# Reading a nanobody interface on a Pseudomonas DUF4224 protein

The starting design is a 124-residue nanobody that meets its target, a DUF4224 domain-containing protein from Pseudomonas, with all three CDR loops and part of its framework. Every structure and binding outcome here is computed, not measured.

Target sequence: MDGIQFLSHEDVCTLTGAKTKAGQVMVLKRNGIRHTIKRNGWPCVITSALMSEPVATIEKQVWQPRKAG

Starting nanobody: QVKLEESGGGSVQTGGSLRLTCAASGRTDSIVVMGWFRQAPGKEREFVSGIIWSSGITGYADSVKGRFTISRDNAKNTVDLQMNSLKPEDTAIYYCAAIAYSPNMRGGNLWNYWGQGTQVTVSS

Backbone model:
Amino acid sequence: MDGIQFLSHEDVCTLTGAKTKAGQVMVLKRNGIRHTIKRNGWPCVITSALMSEPVATIEKQVWQPRKAG
Amino acid sequence: QVKLEESGGGSVQTGGSLRLTCAASGRTDSIVVMGWFRQAPGKEREFVSGIIWSSGITGYADSVKGRFTISRDNAKNTVDLQMNSLKPEDTAIYYCAAIAYSPNMRGGNLWNYWGQGTQVTVSS
């Protein structure tokens, strides 16, 4: 059973090549990587956002309720 | 840049097992995720499994859960895919892929490094 798990701050730095809040958010948005913003302003990325087909449709299908399989 | 090389492909009968290995070289400190995709003839390439390099957190496509296991070896910079209970529908070219930092990163395709692929054939 896998719960929701997040990339570490270091992983987000490596992924985006940025060490600022604005820089990380800009790269995540430019690349269509699903993320949320924490109360402290830093982006937060779930691991499943990276572990899917390159087409965003798979992530939306997982998100849509009642459409399992 | 990162270079990926697959090995371990081959032919087995239904119910058999194979172990694929992907060796990464180059700027491996830039790797965030490594994983496997596959493409059967006439079909689109599909995600099979992935692993977060730093944490070891794994993910699997529904079609392979319970049968395939992805693992990493940080010392060797390799990722393995242990494929058990193989079925004819698992027949495909399997590609190692990575998400790694690149200054030229573009939207829409996070998986920016790819191996050449290795054939897996599962016969009845």

Numbering is sequential along each chain and follows no antibody scheme. The binder's CDR1 rests on target Thr14, Leu15 and Leu50. In CDR2, Ile52 lies against target Leu7, Thr47 and Met51, while Ser54 hydrogen-bonds to target Asp11. CDR3 reaches across to target Asn31, and framework Phe47 sits on target Met51 and Ser52. Each round makes one or more replacements in the best design so far.

## Round 1

Problem: Where does M105Q, in CDR3, land relative to the starting design?

Solution: On par in predicted binding, so it is not kept. Binder Met105 rests against target Asn31, whereas the more polar glutamine only grazes it. That contact seems to contribute little.

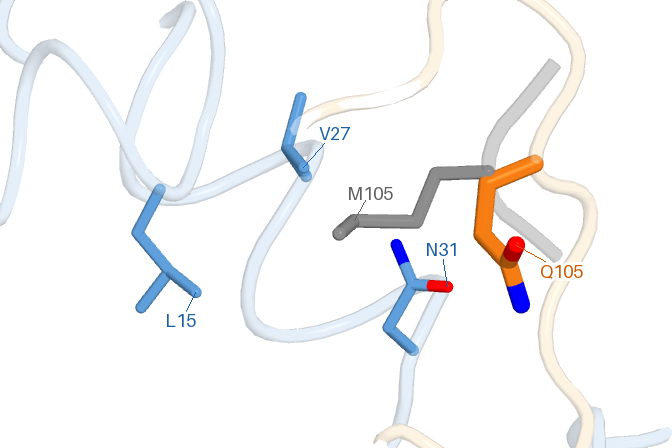
M105Q near target Leu15, Val27 and Asn31, with the old side chain gray, the new one orange and target residues blue. These views use one predicted model apiece and draw its polar contacts as dashes; only those that persist from model to model count as bonds in the text.

## Round 2

Problem: Explain what G50W in CDR2 and G107E in CDR3 together do to binding.

Solution: They impair predicted binding and are dropped. Binder Gly50 brushes target Met51, and the Gly107 backbone hydrogen-bonds to target Asn31. The variant has no reliable modelled pose. Side chains may crowd either site, but the two effects cannot be separated.

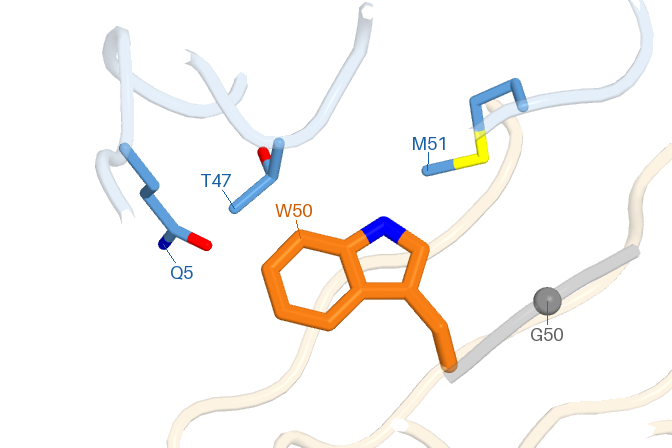
G50W with target Gln5, Thr47 and Met51.

## Round 3

Problem: Assess whether I51D, in CDR2, damages binding.

Solution: It does; predicted binding suffers, and isoleucine stays. Either residue only skims target Met51, and binder Lys65 even gains a salt bridge with target Asp2. The contacts do not explain the loss. Possibly the charge unsettles hydrophobic packing that supports the loop.

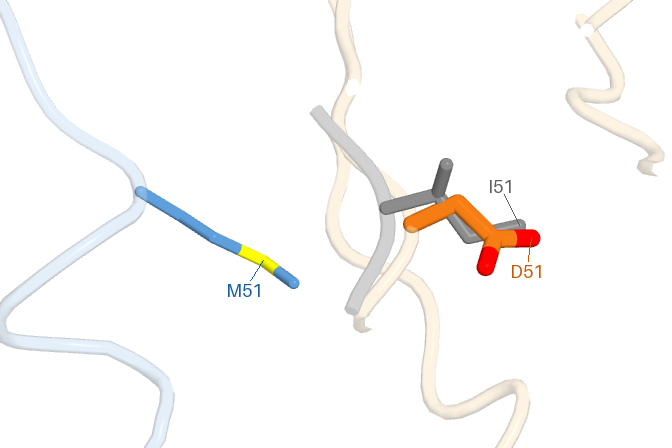
I51D beside target Met51.

## Round 4

Problem: Does pairing I52H in CDR2 with G107Y in CDR3 do anything to binding?

Solution: Yes, it weakens predicted binding, and neither is kept. Binder Ile52 normally nestles among target Leu7, Thr47 and Met51, while Gly107 bonds to target Asn31. With rings at both positions, the complex cannot be placed with confidence. Either could be responsible.

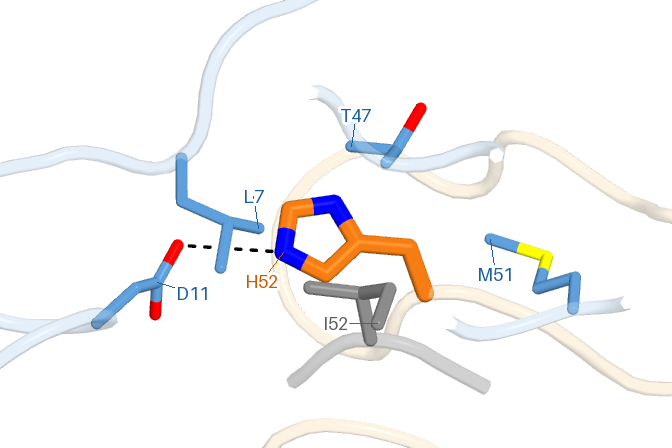
I52H with target Leu7, Asp11, Thr47 and Met51.

## Round 5

Problem: True or false: G50Q with I52V, both in CDR2, changes binding very little.

Solution: False; predicted binding deteriorates, and the pair is discarded. Binder Gln50 reaches further than glycine, hydrogen-bonding to the target's Thr47 backbone and touching its Leu50 and Met51. The shorter Val52 keeps target Leu7 and Thr47 but loses Met51. On target Leu50, binder Leu110 gains contact as Val33 loses it. The new hydrogen bond apparently does not pay for this rearrangement.

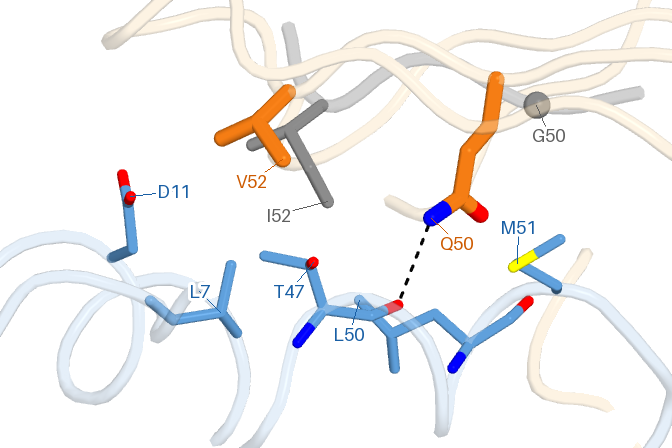
I52V and G50Q with target Leu7, Asp11, Thr47, Leu50 and Met51.

## Round 6

Problem: Does binding get worse or better with I99F, in CDR3?

Solution: Worse, the prediction says, so Ile99 stays. The binder's isoleucine lies against target Leu50, whereas phenylalanine meets target Leu15 instead. Although binder Leu110 picks up Leu50, the ring seems a poorer fit to this nonpolar patch.

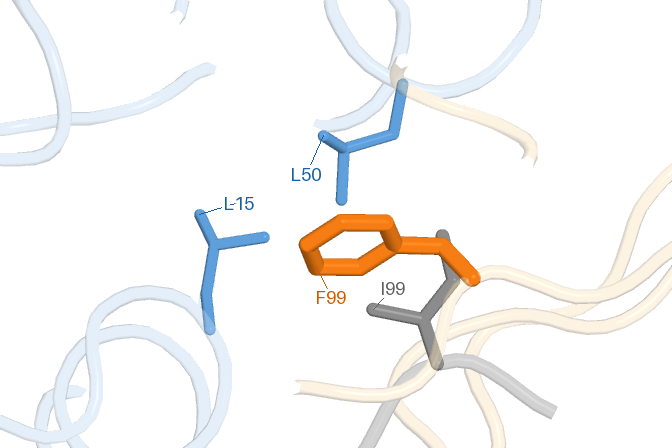
I99F with target Leu15 and Leu50.

## Round 7

Problem: Where does the CDR3 pair N109V and L110R land relative to the best design so far?

Solution: Above it in predicted binding, and both carry forward. Binder Asn109 only grazes target Pro54, but Val109 leans on target Asn31 and bonds to it through its own backbone. Position 110 trades leucine's contact with target Ile33 for an arginine salt bridge to target Glu53. Binder Val33 and Trp111 also settle onto target Met51, with Trp111 bonding to its backbone. Charge pairing and closer packing may both help, though neither replacement is tested alone.

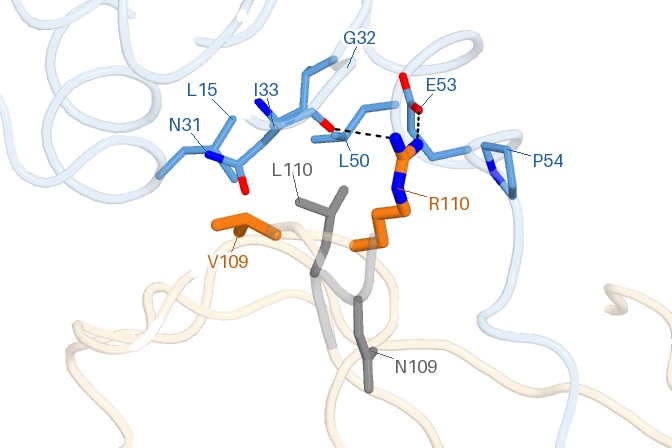
L110R and N109V with target residues including Asn31, Ile33, Leu50, Glu53 and Pro54.

## Round 8

Problem: Explain what M105Q does to binding now that CDR3 carries Val109 and Arg110.

Solution: It enhances predicted binding and joins the best design so far. Binder Gln105 gives up methionine's contact with target Asn31 and finds no steady partner, but the pose shifts. Binder Val32 meets target Asp11, Phe47 meets target Ser52, and Arg110 exchanges its salt bridge for a hydrogen bond to the target's Met51 backbone. The benefit is probably indirect, and the contrast with round 1 shows that it depends on the surrounding loop.

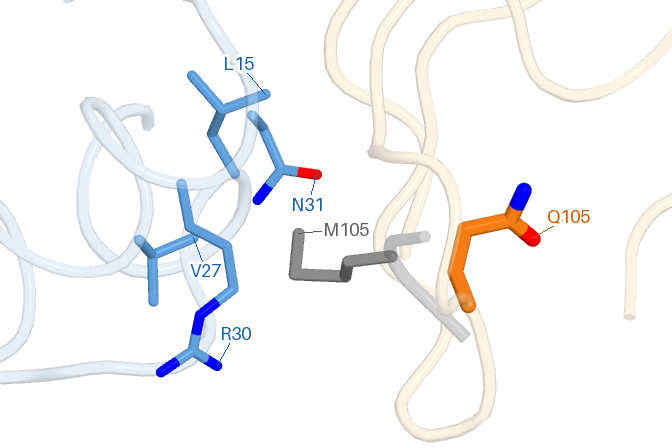
M105Q with target Leu15, Val27, Arg30 and Asn31.

## Round 9

Problem: Assess whether W111M, in CDR3, damages binding.

Solution: It does; predicted binding suffers badly, and Trp111 stays. The binder's tryptophan both covers target Met51 and hydrogen-bonds to its backbone. Methionine, lacking the broad ring and its NH donor, touches target Glu59 instead. The pose moves and binder Arg110 loses its hold on target Leu50. Despite new contacts elsewhere, this suggests the tryptophan anchors the loop.

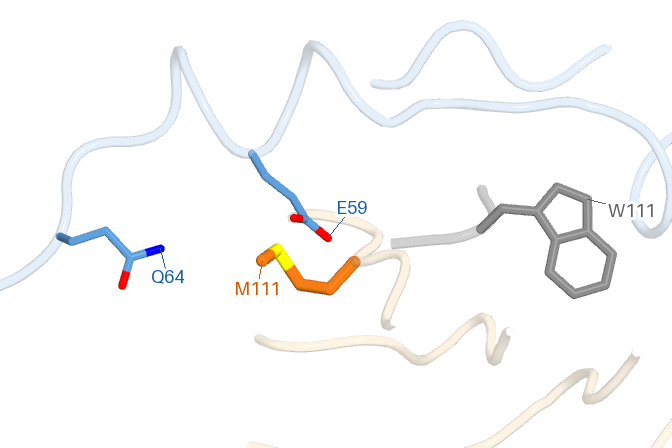
W111M with target Glu59 and Gln64, the old binder overlaid on the new pose.

## Round 10

Problem: Does I52H on its own, in CDR2, do anything to binding?

Solution: Yes, it sharply weakens predicted binding and is rejected. No dependable pose emerges once binder Ile52 is gone from between target Leu7, Thr47 and Met51. A flat, polar ring probably suits this largely nonpolar patch poorly.

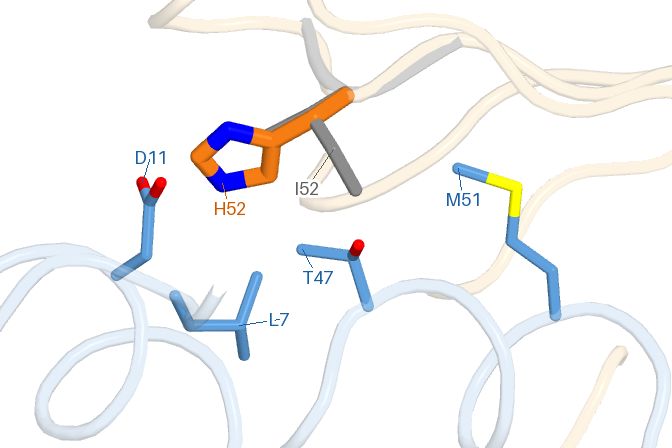
I52H with target Leu7, Asp11, Thr47 and Met51, the variant overlaid on the earlier design's pose.

## Round 11

Problem: True or false: I99Q with G107R, both in CDR3, changes binding very little.

Solution: True, as predicted, so the best design so far stands. Binder Gln99 preserves isoleucine's contact with target Leu50 and adds a bond to its backbone. Position 107 goes from skimming target Asn31 to skimming target Val62. In the shifted pose, binder Tyr101 gains target Leu15 and Trp111 gains target Pro54, but Arg110 and Trp111 lose hydrogen bonds to the target backbone. Gains and losses seem to cancel.

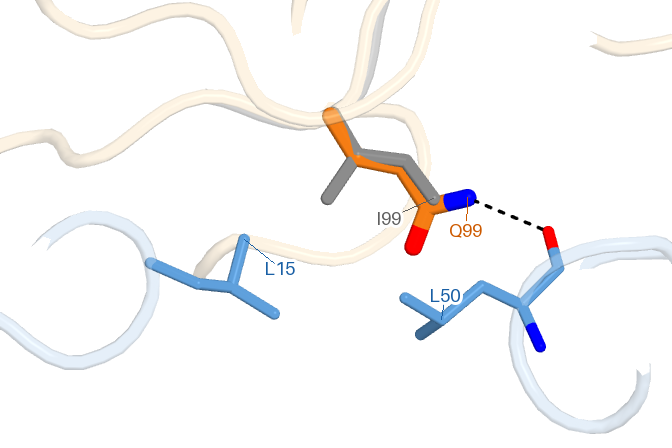
I99Q with target Leu15 and Leu50, the old binder overlaid on the new pose.

## Round 12

Problem: Does binding get worse or better with G50S, in CDR2?

Solution: Much worse, by prediction, so Gly50 stays. The binder's glycine hardly touches target Met51, yet even serine leaves no trustworthy pose. Glycine may serve by leaving room for that methionine, which fits the losses in rounds 2 and 5.

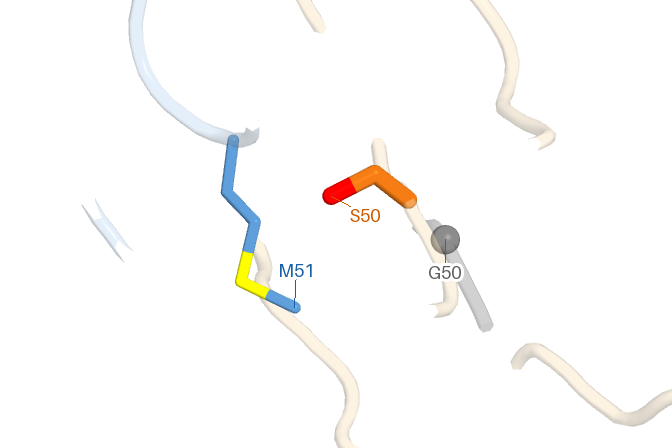
G50S beside target Met51.

## Round 13

Problem: Where does I99V, in CDR3, land relative to the best design so far?

Solution: Below it in predicted binding, and it is set aside. One carbon shorter than binder Ile99, valine only brushes target Leu15 and Leu50. What seems to matter is proper contact with Leu50, which isoleucine and glutamine make but valine and phenylalanine do not.

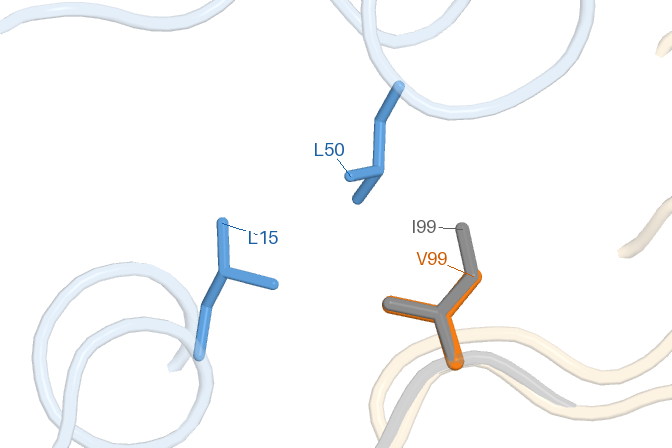
I99V with target Leu15 and Leu50, the old binder overlaid on the new pose.

## Round 14

Problem: Explain what I52F, in CDR2, does to binding.

Solution: It severely impairs predicted binding and is dropped. Binder Ile52's fit against target Leu7, Thr47 and Met51 gives way to an uncertain pose. Phenylalanine is hydrophobic too, so this site probably selects for shape as well as nonpolar character.

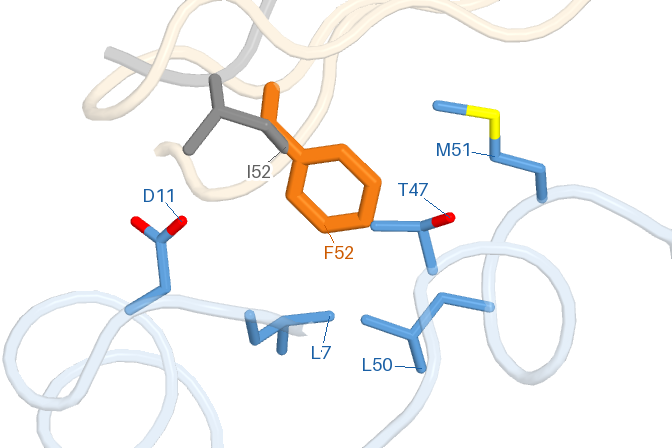
I52F with target Leu7, Asp11, Thr47, Leu50 and Met51.

## Round 15

Problem: Assess whether S30T, in CDR1, damages binding.

Solution: It doesn't; predicted binding improves, and Thr30 carries forward. The binder's serine and threonine both make only glancing contact with target Thr14, so the contacts do not explain the gain. The branched side chain might steady CDR1.

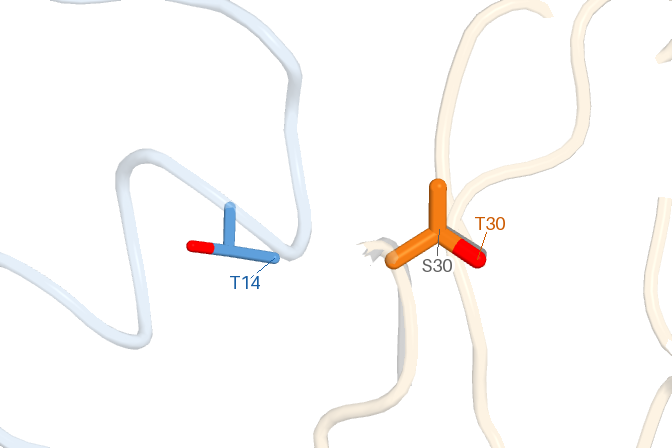
S30T beside target Thr14, the old binder overlaid on the new pose.

## Round 16

Problem: Does G107S, in CDR3, do anything to binding?

Solution: Yes, it greatly weakens predicted binding, so Gly107 stays. The binder's glycine lies lightly against target Leu15, Thr16, Val27 and Asn31, while serine grazes target Arg30 and Asn31. Binder Gly108 loses its backbone bond with target Leu15, and Arg110 loses its bond to the target's Met51 backbone while gaining one to Ala49. Glycine may permit a close turn that a side chain disturbs.

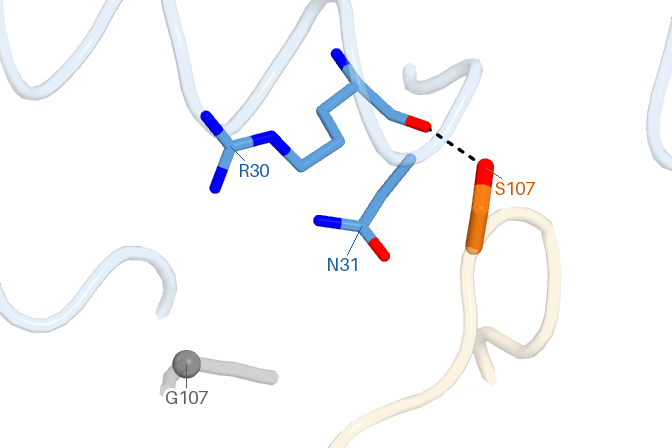
G107S with target Arg30 and Asn31, the old binder overlaid on the new pose.

## Round 17

Problem: True or false: G107H, in CDR3, changes binding very little.

Solution: False; predicted binding deteriorates, and it is not kept. Unlike glycine, binder His107 rests on target Arg30 and bonds to its backbone, and the shifted pose separates that arginine from the like-charged binder Arg106. Yet the Gly108 bond to target Leu15 and the Arg110 bond to target Met51 vanish again, which probably costs more. Round 11's arginine breaks even, but only alongside I99Q and in an altered pose.

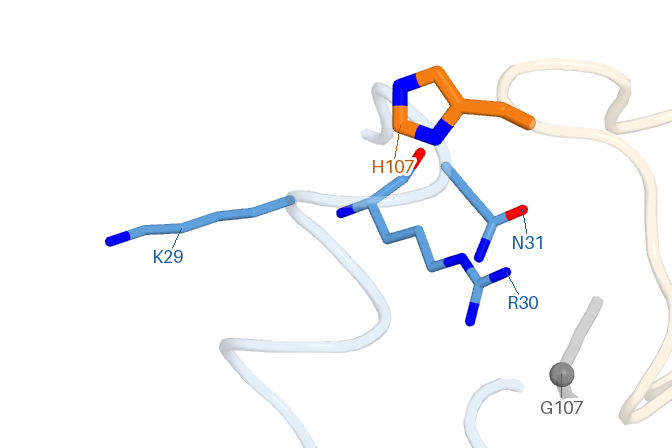
G107H with target Lys29, Arg30 and Asn31, the old binder overlaid on the new pose.

## Round 18

Problem: Does binding get worse or better with G50D in CDR2 and Y101R in CDR3?

Solution: Far worse, the model predicts, and both are discarded. Binder Asp50 presses a charge against target Met51, which glycine only skims. Tyr101 covers target Thr16 and Gly17, whereas Arg101 touches target Leu15 and Gly17 and bonds to the target's Thr14 backbone. The pose shifts, pulling binder Val32, Phe47 and Ile52 off target Asp11, Met51 and Leu7, respectively. Round 12 makes Asp50 a suspect, but the blame cannot be divided.

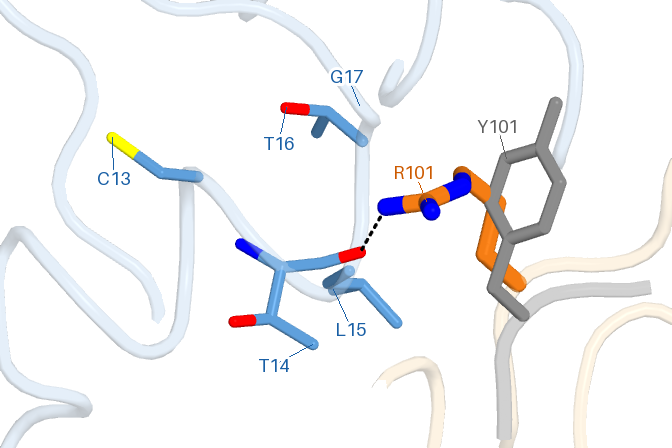
Y101R with target Cys13, Thr14, Leu15, Thr16 and Gly17.

## Round 19

Problem: Where does S54A, in CDR2, land relative to the best design so far?

Solution: Far below it in predicted binding, so Ser54 stays. Alanine lacks the hydroxyl that bonds to target Asp11. The pose moves, binder Val32 also leaves Asp11, and the Gly108 and Arg110 bonds to target Leu15 and Met51 disappear. This small polar contact appears to hold the wider interface in register.

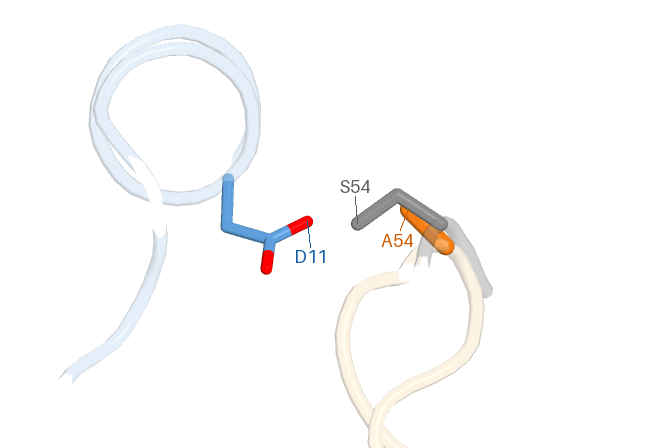
S54A beside target Asp11.

## The final design and what the target wants

The overall best design comes from round 15 and carries S30T, M105Q, N109V and L110R. Its interface is modelled with confidence, and its predicted binding is far better than the starting design's.

Final nanobody: QVKLEESGGGSVQTGGSLRLTCAASGRTDTIVVMGWFRQAPGKEREFVSGIIWSSGITGYADSVKGRFTISRDNAKNTVDLQMNSLKPEDTAIYYCAAIAYSPNQRGGVRWNYWGQGTQVTVSS

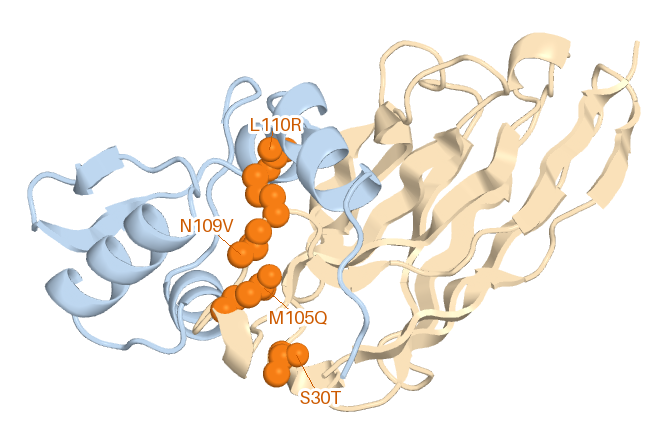
The whole final complex, with the target pale blue, the binder pale orange and side chains that differ from the start shown as orange spheres.

The predictions favor closely fitted nonpolar side chains on the target's Leu7, Thr47, Leu50 and Met51. Binder Ile52 and Ile99 supply these, supported by Val32, Val33 and Phe47. They also favor well-placed hydrogen-bond donors: the hydroxyl of binder Ser54 for target Asp11, the ring NH of Trp111 for the target's Met51 backbone, and Arg110 for the backbone of target Leu50, Met51 and Glu53.

Around target Leu15, Arg30 and Asn31, the preferred CDR3 binds largely through its own backbone, with glycine at 107. Gln105 helps once Val109 and Arg110 are present, and in the final model its backbone bonds to target Asn31. Threonine is favored over serine at binder position 30, for reasons that remain unclear.

On the binder, the predictions argue against any side chain at 50, a side chain added on its own at 107, aspartate at 51, rings at 52, phenylalanine or valine at 99, and removal of the Ser54 hydroxyl or the Trp111 ring.